# Side-chain substitutions in a minibinder against a DUF4865 protein

A surface made largely of loops asks a binder to cover scattered hydrophobic side chains while also satisfying nearby charges and exposed backbone. This site on a DUF4865 domain-containing protein from Actinomycetes posed that problem for a helical minibinder of 64 residues.

Target sequence: MIAMQYEITLPTGYDMEVIRERVRTRGHALDDFEGLGFKAYLVRDTQYAPFYVWNTSAGMANFLYRGGGFQNIIRDFGRPAVLHWPGVAFLRGQATHARYATRKITRLAPEANPIEVVGEAEAGVGLAEGLHSVAVGVDPRSWEVVRFELWEEHPGEEGVYEVLHLSEPELGDIRAR

Starting binder: SMIKILEKIIIKLQRIASDLTRKQAKPLRKIIDFLLAWLREAFKAARKGESSKGTFEKAIKKYQ

In silico complex, binder last:
Amino acid sequence: MIAMQYEITLPTGYDMEVIRERVRTRGHALDDFEGLGFKAYLVRDTQYAPFYVWNTSAGMANFLYRGGGFQNIIRDFGRPAVLHWPGVAFLRGQATHARYATRKITRLAPEANPIEVVGEAEAGVGLAEGLHSVAVGVDPRSWEVVRFELWEEHPGEEGVYEVLHLSEPELGDIRAR
Amino acid sequence: SMIKILEKIIIKLQRIASDLTRKQAKPLRKIIDFLLAWLREAFKAARKGESSKGTFEKAIKKYQ
């Protein structure tokens, strides 16, 4: 699996109802997209930052480069940088709806062993009440480690994203191994 | 507790499913989906201060 995200920071004072309406009217276009584990349509403050988990590189490429929808983002907002992290862990929790998300990014210290990072990612996952899922990825270009969590209930932290919609055509097929 | 036992089993089964092909994992994913439904009933009972007894039966009725 491959975790992917782009972040669109909108101007101060931007009416975020524009984004919410966009998602209400267009957000179902990917609900059956082949190779997509899920897409979480995220907002926080004036940022629109959809987060994806791809089950196949072909699905990601079809979306980004072959008219699968990223061309609409470019048209409407310009071409953002696209973050991506090869996946190392994924677990589903008991929640069937995702309303909130957390994203935490750290970077491996130069002396850290990547084998230990993967082991810690797998060992540190519990299935707390309200948890929908956890995805962990590592980008070996930057050594960023992303931990992305979807929640049905607010997890009680600062900086939480609101999930406007979750497209999940291949959620059950997500594999970190 | 039953919640902790379910959590442990579900995590292990999800890891096993990740080592299988999509086709091979399919029946195991159905089992995992049921266990997640049972865990949800167990959380509901705990929130109400109730015993976890009968949560399996509730999960079967709702899952079917």

All structures and effects on binding were computed from a predictive model, not measured. Each design was compared with the parent, meaning the best design up to that point, and all substitutions were in the binder.

1. A17R, in helix 1, made predicted affinity fall sharply. Ala17 had no stable contact with the target, and with arginine there the binder could not be placed reliably. The long, charged side chain may have needed more room than this position offered.

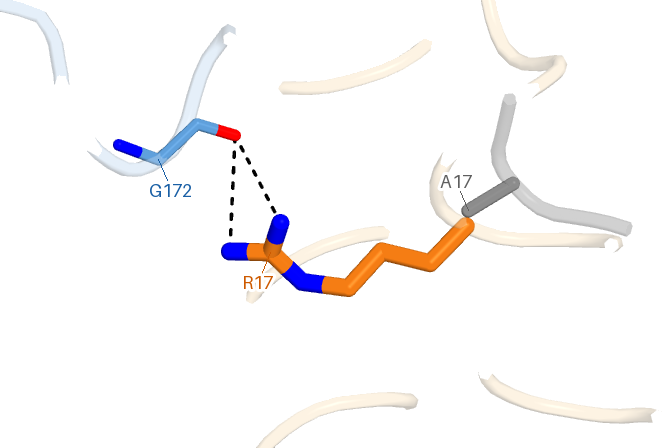
A17R is shown near target Gly172, with the old side chain gray, the new one orange and the target's residues blue. Dashes in these pictures mark polar contacts in a single prediction; a bond that most other predictions lack is treated as absent in the text.

2. With L20Y, in the loop after helix 1, the modelled interface deteriorated badly. Leu20 had hydrogen-bonded through its backbone to target Arg175, whereas the variant had no dependable binding mode. Tyrosine offers the same backbone groups, so its ring may have disturbed the shape or fit of the loop.

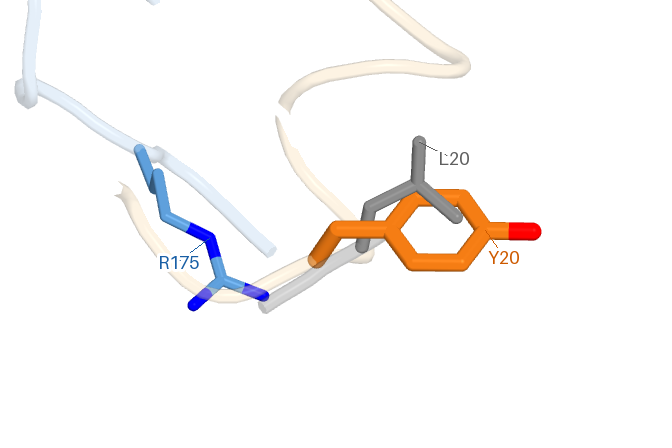
L20Y is overlaid on the parent's pose beside target Arg175.

3. A37I/R40D/A42V/F43K, all in helix 2, lowered predicted affinity greatly. Neither alanine had engaged the target steadily, but Arg40 had rested against target Gln94, and Phe43 against Gln94, Ala128 and Glu129. The new complex was too uncertain to interpret, and this design alone could not single out a cause.

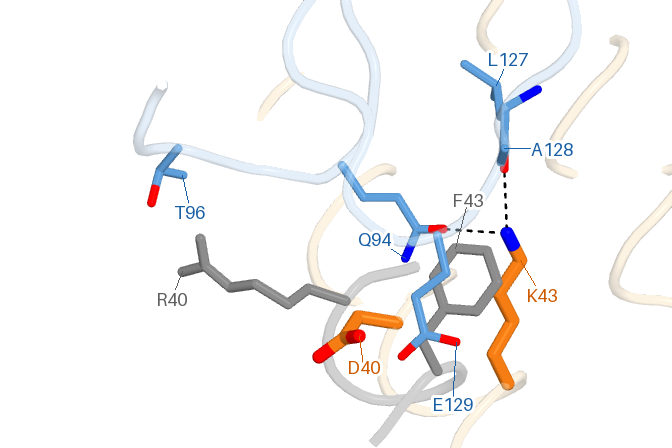
F43K and R40D appear with target Gln94, Thr96, Leu127, Ala128 and Glu129.

4. A37I on its own raised predicted affinity. Neither alanine nor isoleucine kept up a contact with the target, so the contacts did not explain the gain. The result did suggest that the preceding loss involved the other substitutions. Ile37 was carried forward.

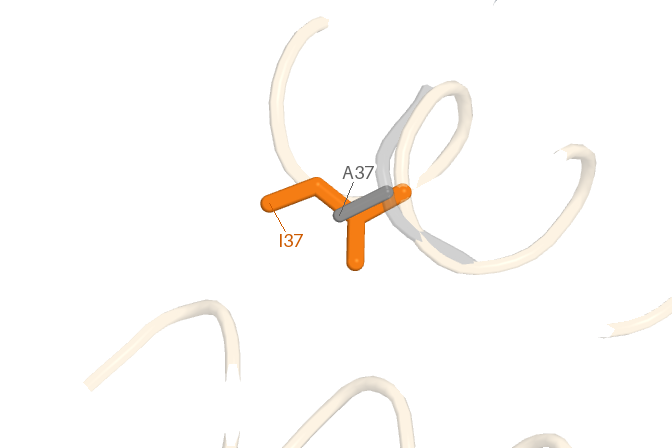
A37I is shown with no target residue close enough to draw.

5. L39N, in helix 2, left predicted affinity about level. Leu39 had packed against target Gln94 and Leu127, which asparagine only grazed. Binder Arg29 gained a hydrogen bond to the backbone of target Gly172 but approached the like charge of Arg175, while binder Glu7, Arg15 and Phe43 lost interactions. These changes may have offset one another, and Leu39 stayed.

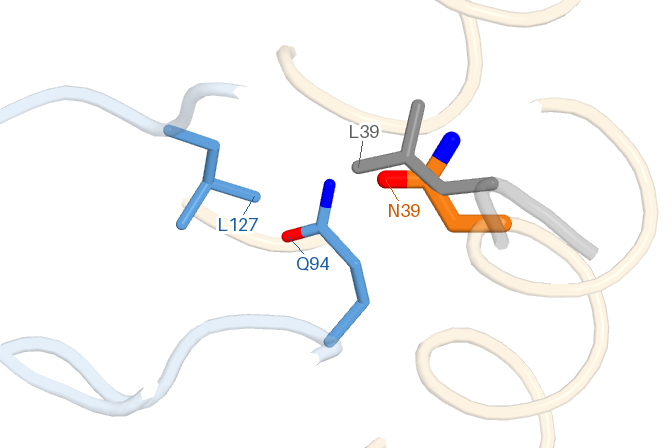
L39N is shown beside target Gln94 and Leu127.

6. After F43Y, the modelled interface was about as good as before. Tyrosine covered target Gln94, Ala128 and Glu129 as phenylalanine had, as expected of a similar ring. Binder Glu7 lost its hydrogen bond to the backbone of target Leu127, and binder Leu39 its packing on that residue, at no evident net cost. The parent was retained.

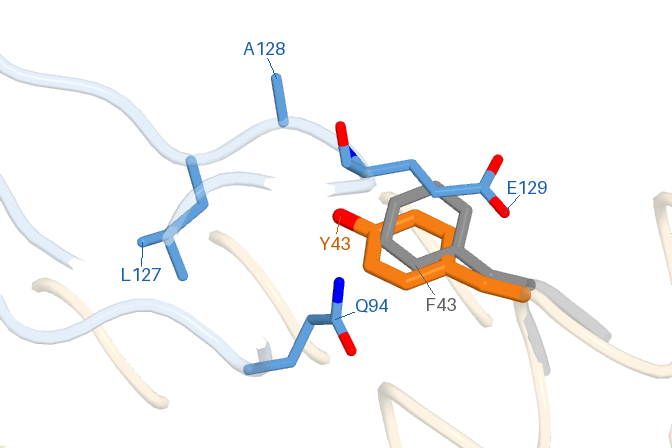
F43Y appears with target Gln94, Leu127, Ala128 and Glu129.

7. K8T, in helix 1, made little difference to predicted affinity. Neither residue touched the target consistently, and binder Asp19 stopped packing against target Arg177 without apparent penalty. The design was set aside.

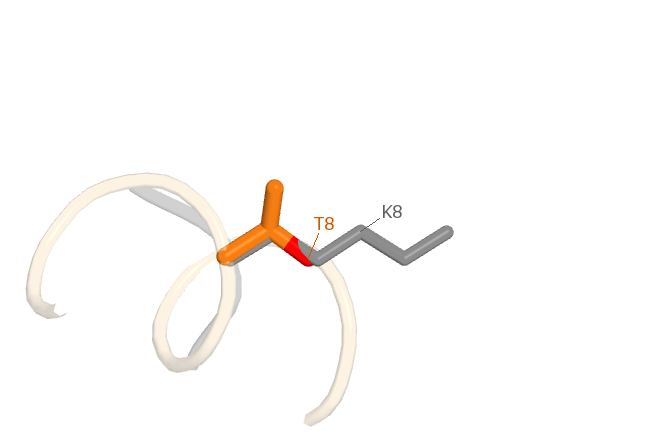
K8T is shown without any target residue in drawing range.

8. With F43N, predicted affinity rose. The ring's packing gave way to a hydrogen bond with target Gln94, while contact with Glu129 persisted. Elsewhere, binder Arg29 gained a hydrogen bond to the backbone of target Gly172, and binder Glu7, Arg15 and Leu39 lost interactions. A small amide plausibly suited this polar patch, although the wider rearrangement could also have contributed. This design became the parent.

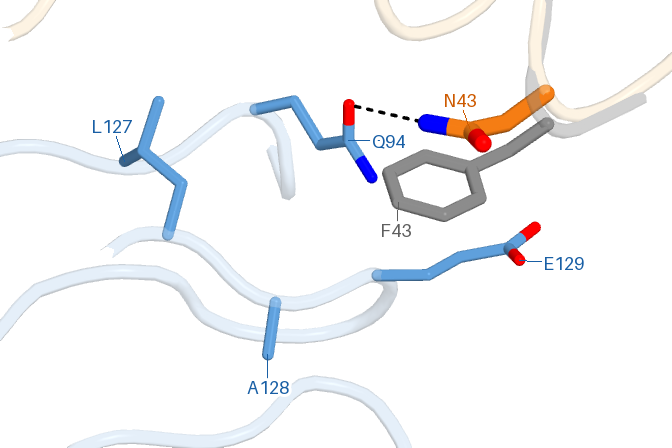
F43N is drawn among target Gln94, Leu127, Ala128 and Glu129.

9. I10R, in helix 1, caused the modelled interface to deteriorate severely. Ile10 had lain against target Leu127, and no reliable complex emerged with arginine. Placing a charge in this hydrophobic contact probably stripped it of water without supplying a partner.

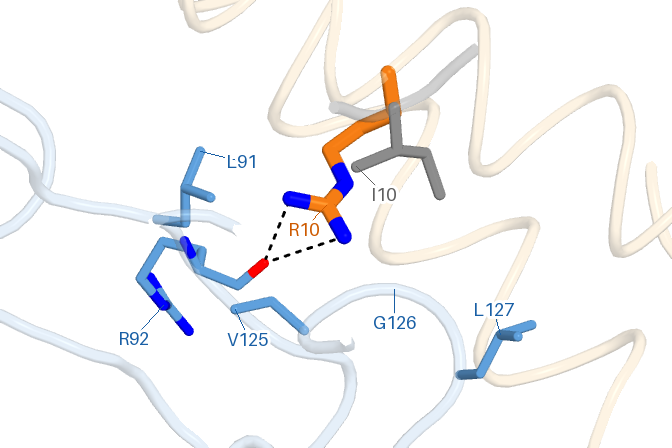
I10R appears with target Leu91, Arg92, Val125, Gly126 and Leu127.

10. Predicted affinity fell steeply with I11Y/Q14L/R22W/R40H, spread over helices 1 and 2. Ile11 had packed against target Leu91 and Leu127, and Gln14 had hydrogen-bonded to the backbone of target Arg92, which a leucine side chain cannot do. Arg22 had leaned on target Asp173, and Arg40 in this parent formed a salt bridge with target Glu152. The variant's placement was uncertain, and any of the substitutions could have been responsible.

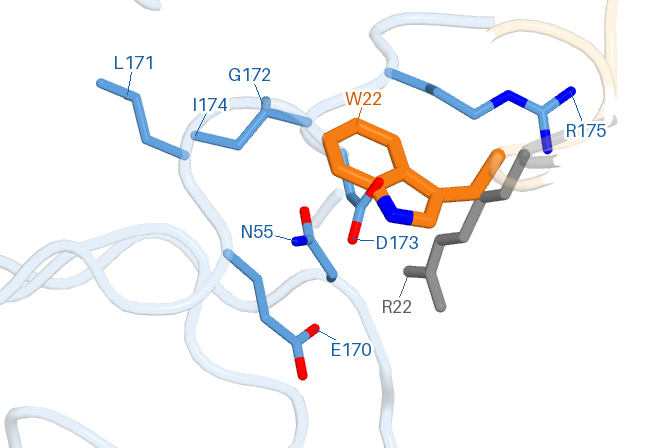
R22W is overlaid on the parent's pose near target residues including Gly172, Asp173 and Arg175.

11. I60L, in helix 3, left predicted affinity essentially unchanged. It exchanged similar hydrophobic residues, neither in steady contact with the target. Binder Leu36 lost its packing against target Gln94, and the substitution was not kept.

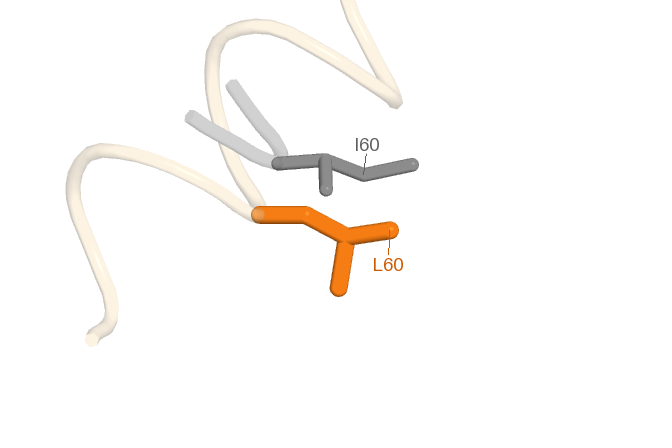
I60L is shown with no target residue near enough to include.

12. R29V, in helix 2, lowered predicted affinity. Arg29 had hydrogen-bonded to the backbone of target Gly172 and Ile174, whereas valine merely brushed Arg92 and Gly172. Valine lacks both the reach and the side-chain donors of arginine, which probably accounted for the loss.

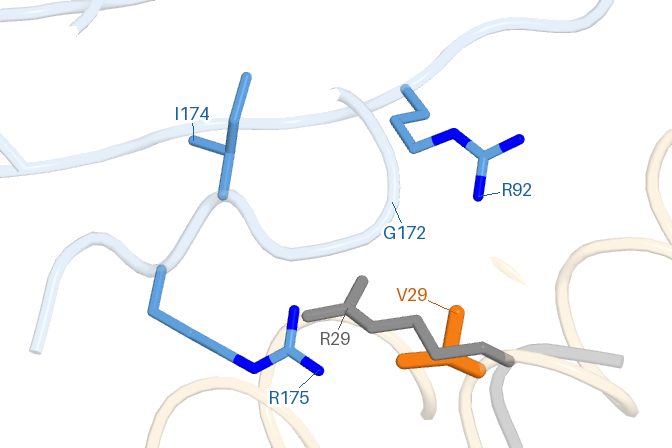
R29V appears with target Arg92, Gly172, Ile174 and Arg175.

13. R22L, early in helix 2, brought a large fall in predicted affinity. Arg22 had packed against target Asp173, and in the starting design had also formed a salt bridge with it. The leucine variant found no convincing position, suggesting that this acidic neighbor favored a long, positive side chain.

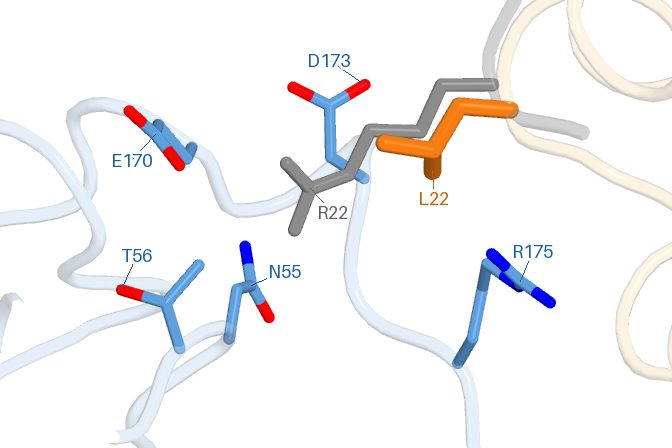
R22L is shown with target Asn55, Thr56, Glu170, Asp173 and Arg175.

14. Under R40E, the modelled interface deteriorated greatly. The parent's Arg40 had formed a salt bridge with target Glu152, while the variant gave no trustworthy complex. Reversing the charge may have turned attraction into repulsion, consistent with the earlier loss in the design containing R40D.

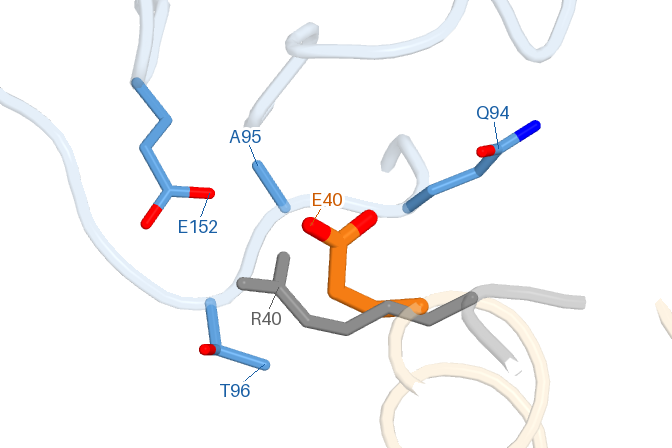
R40E is drawn with target Gln94, Ala95, Thr96 and Glu152.

15. M2I/K8T/N43Y/Y63F improved the modelled interface. Tyr43 gave up asparagine's hydrogen bond to target Gln94, but packed against Gln94, Ala128 and Glu129 and hydrogen-bonded to the Glu129 backbone. Binder Arg40 traded its salt bridge with target Glu152 for packing on Gln94. Positions 2 and 8 in helix 1 and 63 in helix 3 had no lasting target contact before or after. Tyr43 and Thr8 had each been neutral in an earlier parent, and no substitution could be credited alone. All four were carried forward.

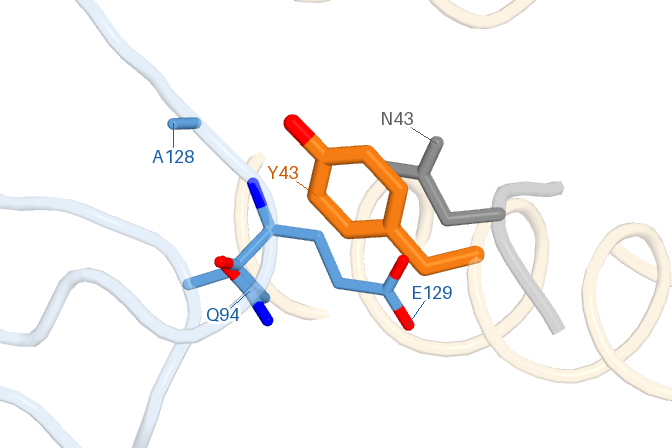
N43Y appears beside target Gln94, Ala128 and Glu129.

16. D33Y, in helix 2, sent predicted affinity far down. Asp33 had formed a salt bridge with target Arg92, and tyrosine made no stable contact in its place. That charge pair was probably an important anchor.

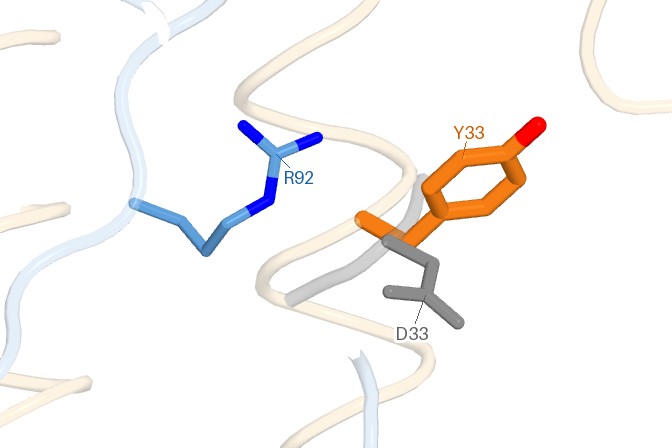
D33Y is shown with target Arg92.

17. With R40G, predicted affinity rose. Arg40 had packed against target Gln94 and hydrogen-bonded to Thr96, whereas glycine scarcely reached Gln94, and binder Leu39 also lost its packing there. These lost contacts did not explain the gain, but they showed that arginine was dispensable in this parent. The harm from R40E was therefore more likely due to the added negative charge. Gly40 was kept.

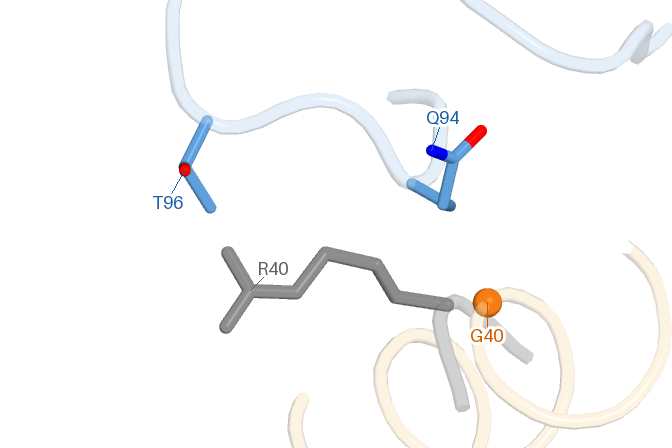
R40G is drawn beside target Gln94 and Thr96.

The best design overall carried M2I/K8T/A37I/R40G/F43Y/Y63F relative to the start. Its modelled interface was far better than the original and was predicted with confidence.

Final binder: SIIKILETIIIKLQRIASDLTRKQAKPLRKIIDFLLIWLGEAYKAARKGESSKGTFEKAIKKFQ

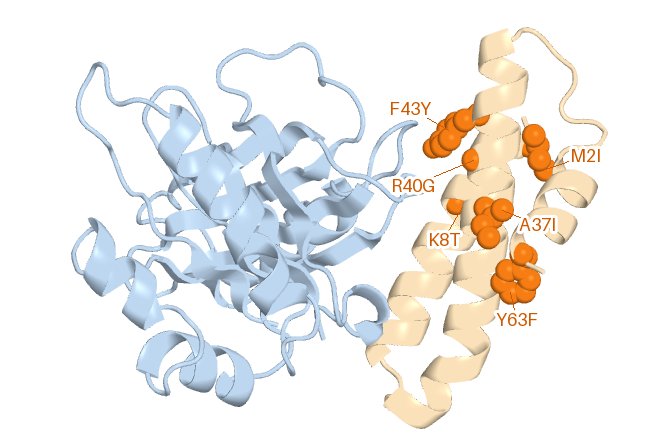
The final complex is shown with the target pale blue, the binder pale orange and the side chains that differ from the start as orange spheres.

On binder helix 1, the predictions favored hydrophobic side chains, Ile10 and Ile11, over the patch formed by target Leu91 and Leu127. Beside them, binder Gln14 and Arg15 hydrogen-bonded to the backbone of target Arg92 and Glu122, respectively, and binder Asp19 paired with target Arg177. Of these binder positions, only 10 was tested alone.

On helix 2, they favored an acid at 33 for target Arg92, arginine at 22 beside target Asp173, and a long hydrogen-bond donor at 29 for the backbone of target Gly172. Binder Leu36 against target Arg92 to Gln94, and binder Arg47 paired with target Glu129, were present in both the starting and final designs but went untested. Position 43 accepted an aromatic ring or a small amide, and both improved designs that altered it made a hydrogen bond there. Isoleucine at 37 and glycine at 40 were preferred for reasons the contacts left open. The predictions argued against arginine at 10 or 17, tyrosine at 20 or 33, aliphatic replacements at 22 or 29, and negative charge at 40.